Subunit F of the V-type ATP synthase from an Acholeplasmataceae bacterium presents a site made largely of hydrophobic side chains, borne on strands and helices and bordered by charged and polar groups. A binder has to cover that greasy surface closely without leaving polar atoms buried and unpaired. The design considered here was a 66-residue minibinder that laid two helices across the site.

Target sequence: MQIEIACIGEREDIILFQGIGITTFVLKDRVDVNQKIDELATSGTKIILVSDIFNEAIAETLERYETKPYPIILSLPLSGVQSEKGLEKIRKDVERAIGINIF

Starting binder sequence: SPEEEAELEKLRELQRFLKKLDKQSKSAEKILREDGLDDLIKKLRIVIKFTRAVVKEAIEEVKEKL

Here is the predicted structure of the unmutated complex.
């Protein structure tokens, strides 16, 4: 089945996005992230969301797709909250919203 | 102090990122809408909403240190 929207991040908390139909990849190795982006792009993925901790590692890969309408690659601070309390609060709030809004 | 200047620069970067996120999401939604990909727009909006909450929490944490 075609992956239309994917999320690549270094932390397992992105798995919560699977509840709304976003395929997630928890990856820590920079080579794996670049390979996954190319695989998704080649397979026709429309949107790739990538944790911004990989920005330096994926710069050349992003240039490869810069002039194309797809994939749309967005670099997001998916793990930007620095305090343990703040991150847990946000995860809980998103889990409630996604559970309510999924169906 | 150098400590305060570092936190102020972090605050400015976070606020600038929120503005860029809004611009990027609008651009992405336009492309998706032109192709009739409304379900993807809906999913993108949820992730953007999550990202905004993460950044706003980080902004509040920086403000507490100032």
């Amino acid at each position: 089945m075609q992956i239309e929207i994917a999320c690549i991040g270094e932390r397992e908390d992105i798995i919560l996005f699977q509840g709304i139909g976003i395929t997630t990849f928890v990856l820590k190795d920079r080579v794996d992230v670049n390979q996954k982006i190319d695989e998704l792009a080649t397979s026709g993925t429309k949107i790739i969301l990538v944790s911004d901790i990989f920005n330096e590692a994926i710069a050349e890969t992003l240039e490869r797709y810069e002039t194309k309408p797809y994939p749309i690659i967005l670099s997001l601070p998916l793990s930007g909250v620095q305090s343990e309390k703040g991150l847990e609060k946000i995860r809980k709030d998103v889990e409630r919203a996604i559970g309510i809004n999924i169906f | 102090s150098p400590e305060e200047e570092a936190e102020l620069e972090k605050l400015r970067e976070l606020q600038r990122f929120l503005k860029k996120l809004d611009k990027q999401s609008k651009s992405a939604e336009k492309i998706l809408r032109e192709d009739g990909l409304d379900d993807l727009i809906k999913k993108l909006r949820i992730v953007i909403k999550f990202t905004r909450a993460v950044v706003k929490e980080a902004i509040e944490e920086v403000k507490e240190k100032l």

Every structure and binding outcome described here was predicted by computation, and none was measured. Each candidate carried a replacement in the binder and was compared with the parent sequence, the best design up to that point.

## Candidate 1: E57->T

Predicted affinity for the E57->T variant stayed about the same. The glutamate, on the binder's second helix, had only grazed target K89, whereas threonine packed against target G86 and I90. The new packing brought no clear advantage, and the replacement was not kept.

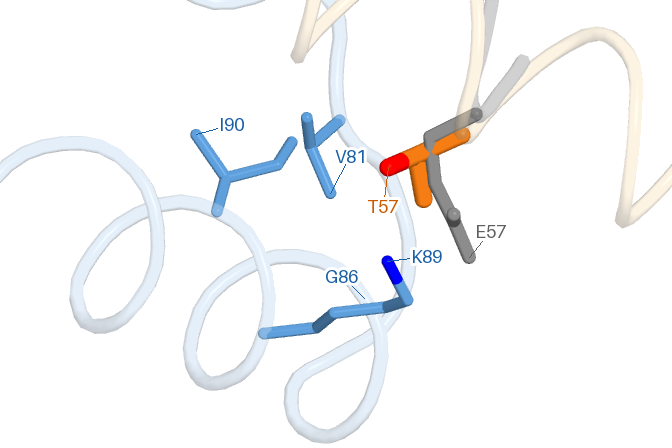
E57->T beside target V81, G86, K89 and I90, with the old side chain in gray, the new one in orange and target residues in blue. Only one of the repeated predictions is pictured each time, with dashes for its possible hydrogen bonds; the text counts only contacts that most of the models share.

## Candidate 2: E34->K

When E34->K was introduced, the computed verdict for binding was no real change. Neither side chain at this first-helix position made steady contact with the target, which probably explains why a charge reversal mattered so little. Binder K49 newly touched target A97, but the parent sequence stood.

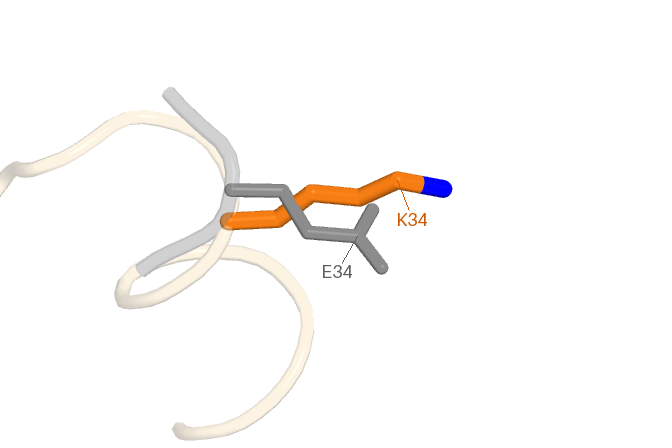
E34->K, with no target residue near enough to be drawn.

## Candidate 3: L40->D

In the model, L40->D proved favorable to binding. Leucine, early in the second helix, had packed against target E4, I5 and K46; aspartate kept E4 and I5 but let go of K46.

The larger changes were on the first helix. Binder Q24 gained a hydrogen bond to the backbone of target I73, binder A28 met target I47, and binder I31 met target K46. Meanwhile binder D35 lost its hydrogen bond and packing with target Y70, and binder L32 left target I72. Since the aspartate formed no salt bridge, the benefit plausibly came from letting the first helix settle differently against the target's strands. This candidate became the parent sequence.

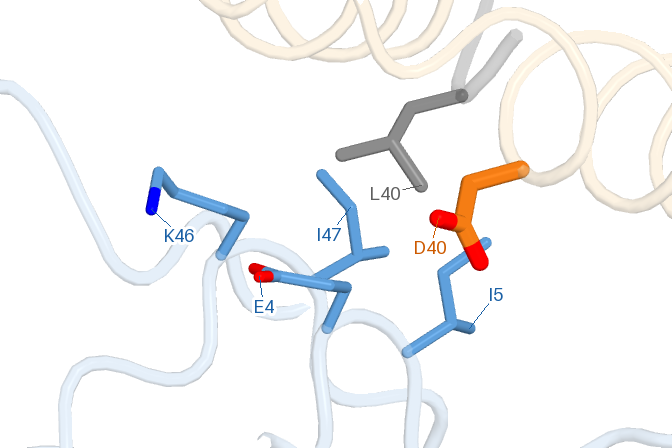
L40->D with target E4, I5, K46 and I47.

## Candidate 4: V47->T

In silico, V47->T lowered affinity for the target sharply. Valine, in the middle of the second helix, had packed against target F17 and L49. Threonine retained only F17, and the binder adopted a different pose. The two side chains are nearly identical in shape, so the likely cost was putting a hydroxyl in place of a methyl among hydrophobic neighbors. Valine was retained.

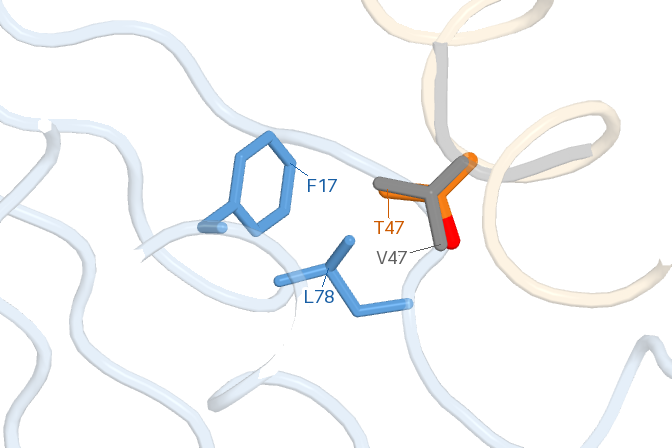
V47->T with target F17 and L78, the old binder laid onto the new pose.

## Candidate 5: L21->F

As for L21->F, the binder was predicted to bind better. Leucine on the first helix had hardly reached target L76, while phenylalanine packed against target L74. Binder F17 also gained contact with target S75, and binder F50 with target F17 and L78. The broader ring appears to have filled space that leucine left open. The replacement joined D40 in the parent sequence.

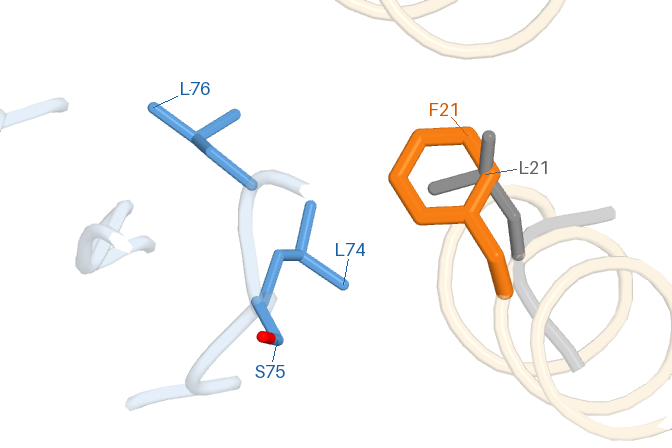
L21->F with target L74, S75 and L76.

## Candidate 6: A58->T

Computed affinity for the A58->T variant was essentially unchanged. Alanine, late in the second helix, had no steady partner, and threonine formed a hydrogen bond to the backbone of target G80. A bond at the rim of an interface often does little more than replace one to water, which may have been the case here. The parent sequence kept alanine.

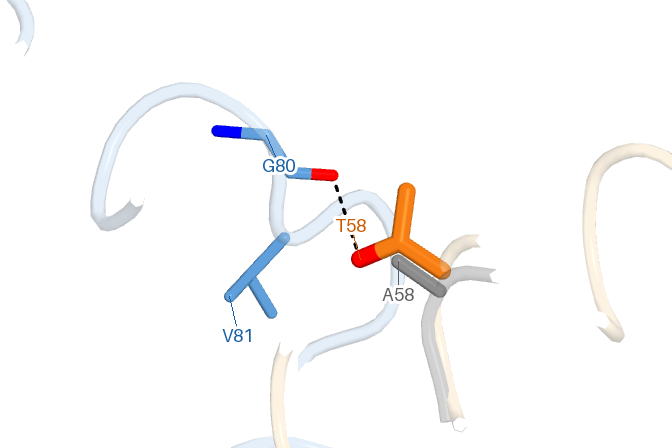
A58->T with target G80 and V81.

## Candidate 7: F17->Y

With F17->Y introduced into the binder, the predicted verdict was improvement. Phenylalanine on the first helix had packed against target S75 and P77. Tyrosine gave up P77, stayed against S75 and added a hydrogen bond to that residue's backbone. The ring probably held the new hydroxyl in a good position to meet a polar group on the target's strand. Y17 was carried forward with F21 and D40.

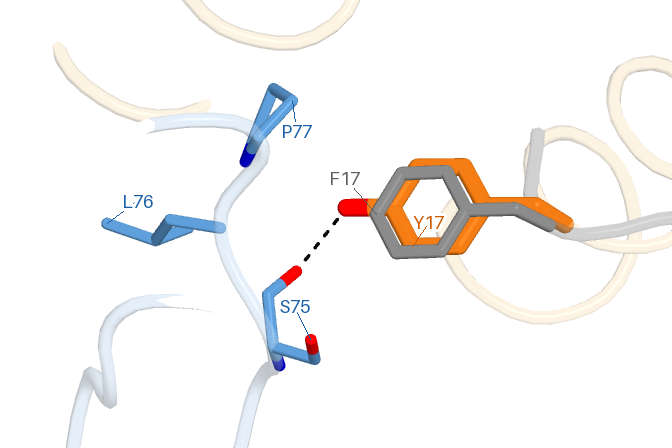
F17->Y with target S75, L76 and P77.

## Candidate 8: V47->Y

Placed in the parent sequence, V47->Y appeared strongly unfavorable to modelled binding. Valine now sat against target F17, L49 and L76, but tyrosine touched only F17 and the pose shifted. Binder F21 lost target L74, binder F50 lost target R91, and binder V54 lost target L87. The large ring seems to have pried the surfaces apart. Taken with the threonine result, this suggested a pocket suited to a small, wholly nonpolar side chain, and valine stayed.

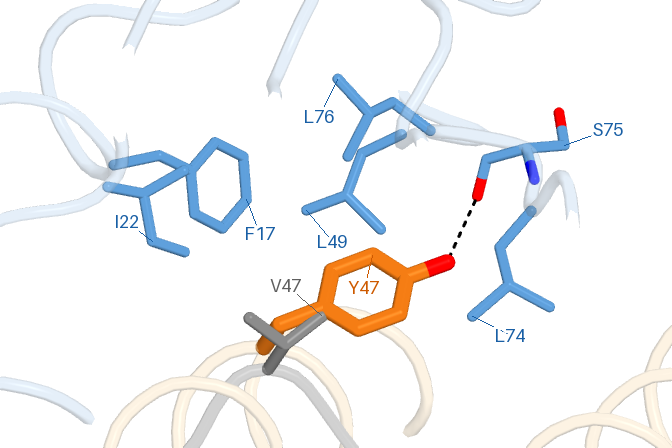
V47->Y with target F17, I22, L49, L74, S75 and L76.

## Candidate 9: L32->Y

In silico, L32->Y greatly reduced affinity. Leucine, near the end of the first helix, had rested against target K46 and I47. With tyrosine the complex could not be modelled with confidence, so there were no new contacts to interpret. The ring may have been too bulky for the space, and the replacement was dropped.

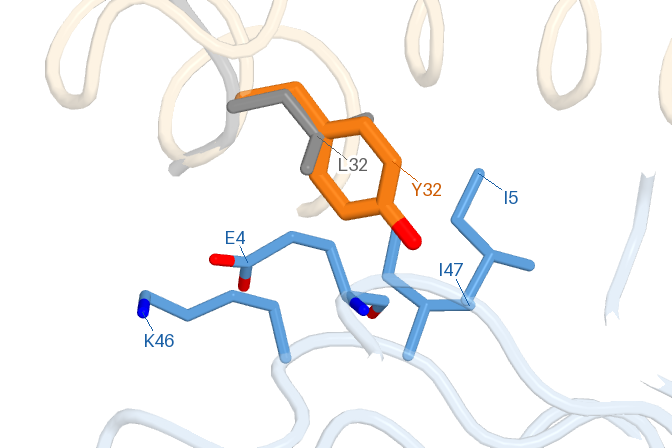
L32->Y with target E4, I5, K46 and I47, the variant laid onto the earlier design's pose.

## Candidate 10: A28->K

As for A28->K, the binder was expected to bind far worse. Alanine on the first helix had fitted against target I47 and I72; lysine kept only I72, and the pose moved. Binder Q24 lost its hydrogen bond to target I73, and binder I31 lost target K46 and I72.

Binder D40 gained a salt bridge with target K46 and a hydrogen bond to target Y70, and binder Y17 reached target P77, but these did not compensate. A long, charged side chain probably could not fit where the helix passed close to the isoleucines. Alanine was retained.

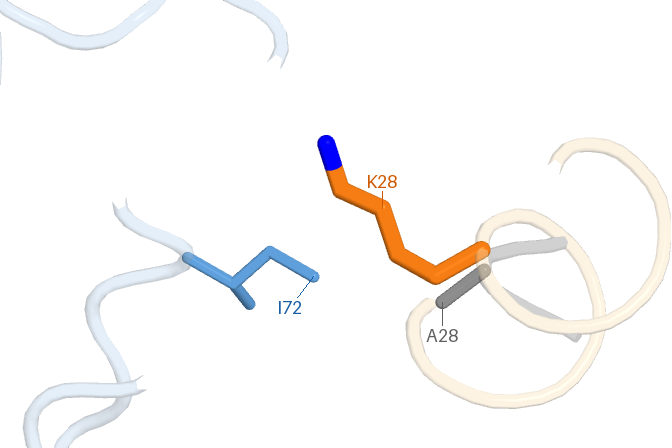
A28->K with target I72, the old binder laid onto the new pose.

## Candidate 11: T51->V

Predicted affinity for the T51->V variant held roughly level. Both side chains packed against target P77 from the second helix. The exchange of hydroxyl and methyl that had mattered so much at binder position 47 was tolerated here in the opposite direction, suggesting that this contact depended more on shape than on polarity. The parent sequence was unchanged.

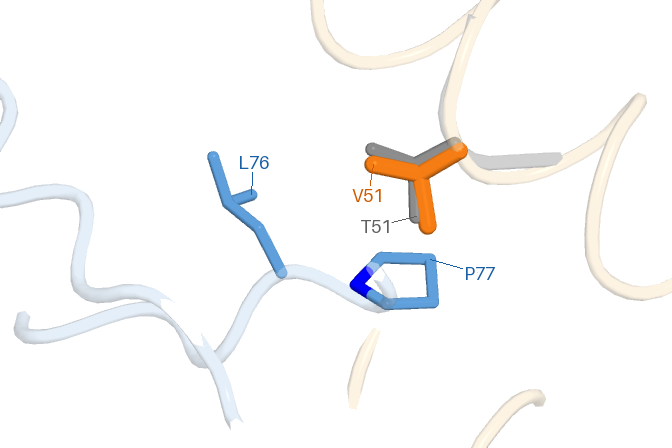
T51->V with target L76 and P77.

## Candidate 12: F21->R

When F21->R was introduced, the computed verdict was severe impairment. Arginine gave up the ring's packing on target L74 and instead formed a hydrogen bond to the backbone of target S75. Binder Y17 lost its own hold on S75, moving to target P77 and a hydrogen bond with target D52. Binder Q24 lost its bond to target I73, while binder I31 picked up target Y70. Arginine apparently left a hydrophobic patch poorly covered and competed with the tyrosine for its partner. Phenylalanine was kept.

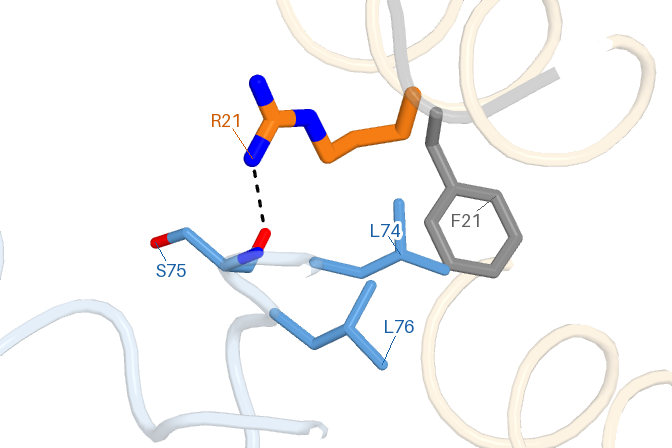
F21->R with target L74, S75 and L76.

## Candidate 13: L32->I

In the model, L32->I turned out to be highly unfavorable to binding. Isoleucine packed against target K46 and I47, just as leucine had. Farther away, binder V54 exchanged target P77 and L87 for V81, and binder Y17 gained target P77. These contacts did not readily explain so large a loss. Isoleucine branches closer to the backbone and suits helices less well, which may have contributed. Leucine stayed.

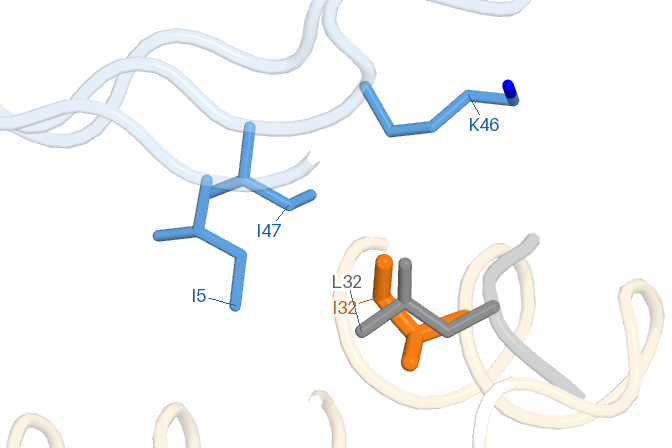
L32->I with target I5, K46 and I47.

## Candidate 14: D40->L

In silico, D40->L, which restored the starting residue, lowered affinity. Leucine added target K46 and I47 to the aspartate's contacts with E4 and I5. The first helix returned to target Y70, with packing from binder I31 and L32 and a hydrogen bond from binder D35. However, binder F21 lost target L74, binder Q24 lost its bond to target I73, and binder A28 lost target I47.

This largely mirrored candidate 3, supporting the inference that position 40 acted through the seating of the first helix. Aspartate was retained.

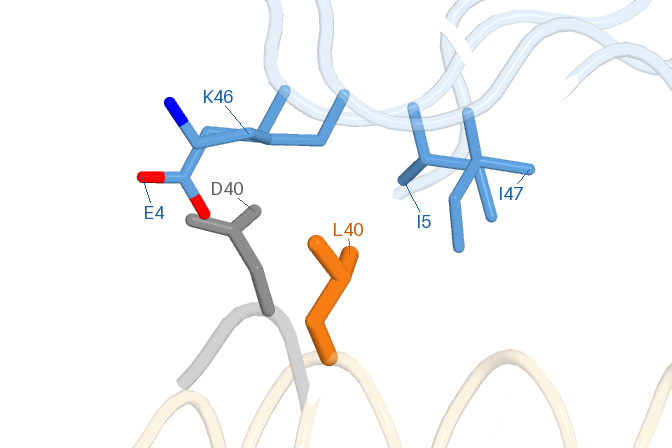
D40->L with target E4, I5, K46 and I47.

## Candidate 15: L32->V

As for L32->V, predicted binding ended up far worse. In place of leucine's packing on target K46 and I47, valine gave no reliable model of the complex. A larger residue, an isomer and a smaller residue had now all fared badly, so the position seemed to need leucine's particular shape as well as its hydrophobicity. The parent sequence stood.

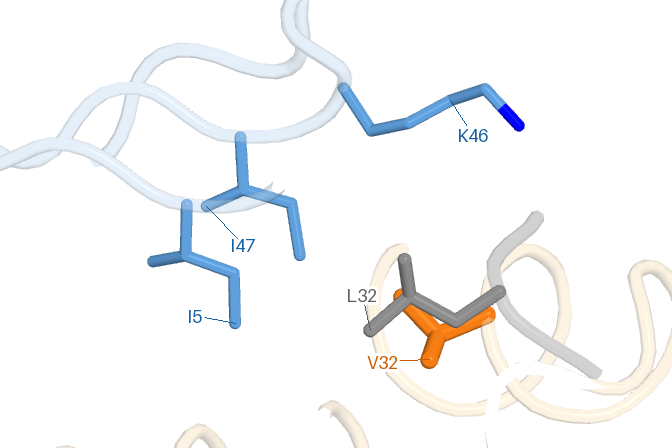
L32->V with target I5, K46 and I47.

## Candidate 16: Y17->L

Predicted affinity for the Y17->L variant fell steeply. Leucine packed against target P77 and lost both the packing and the backbone hydrogen bond at target S75. Binder F21 gained target L76 and P77, and binder I31 gained target Y70, but binder Q24 lost its bond to target I73 and binder A28 lost target I47 and I72. Tyrosine had probably helped anchor the whole first helix, and it was kept.

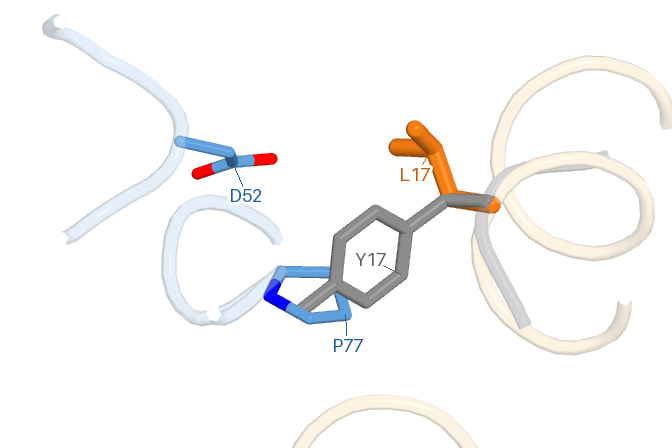
Y17->L with target D52 and P77, the old binder laid onto the new pose.

## The final design and its target

The best design overall carried F17->Y/L21->F/L40->D. It was predicted to bind far better than the starting design, and its interface was modelled with confidence.

Final binder sequence: SPEEEAELEKLRELQRYLKKFDKQSKSAEKILREDGLDDDIKKLRIVIKFTRAVVKEAIEEVKEKL

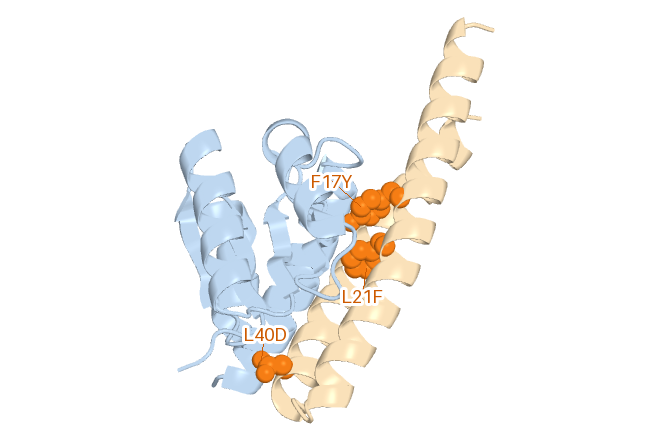
The final complex, with the target in pale blue, the binder in pale orange and side chains that differ from the start as orange spheres.

The predictions favored a first helix seated closely along the target strand from I72 to S75. On the binder, this called for tyrosine at 17 to bond with the backbone of target S75, a hydrophobic ring at 21 to cover target L74, a small residue at 28 against target I47 and I72, and leucine at 32 against target K46 and I47. Binder Q24 was never replaced, but its hydrogen bond to the backbone of target I73 disappeared in several of the poorer candidates.

On the binder's second helix, the predictions favored aspartate over leucine at 40, and a compact, nonpolar valine at 47 against target F17, L49 and L76. Binder F50 and V54, also untested, covered the hydrophobic surface around target L87 and I90. Binder positions 34, 51, 57 and 58 tolerated the replacements tried without clear gain.

The changes the predictions argued against were polarity or bulk at binder position 47, long charged side chains at 21 or 28, loss of the ring at 17, and even conservative departures from leucine at 32. Extra hydrogen bonds and salt bridges were not expected to repay any disturbance of the hydrophobic fit.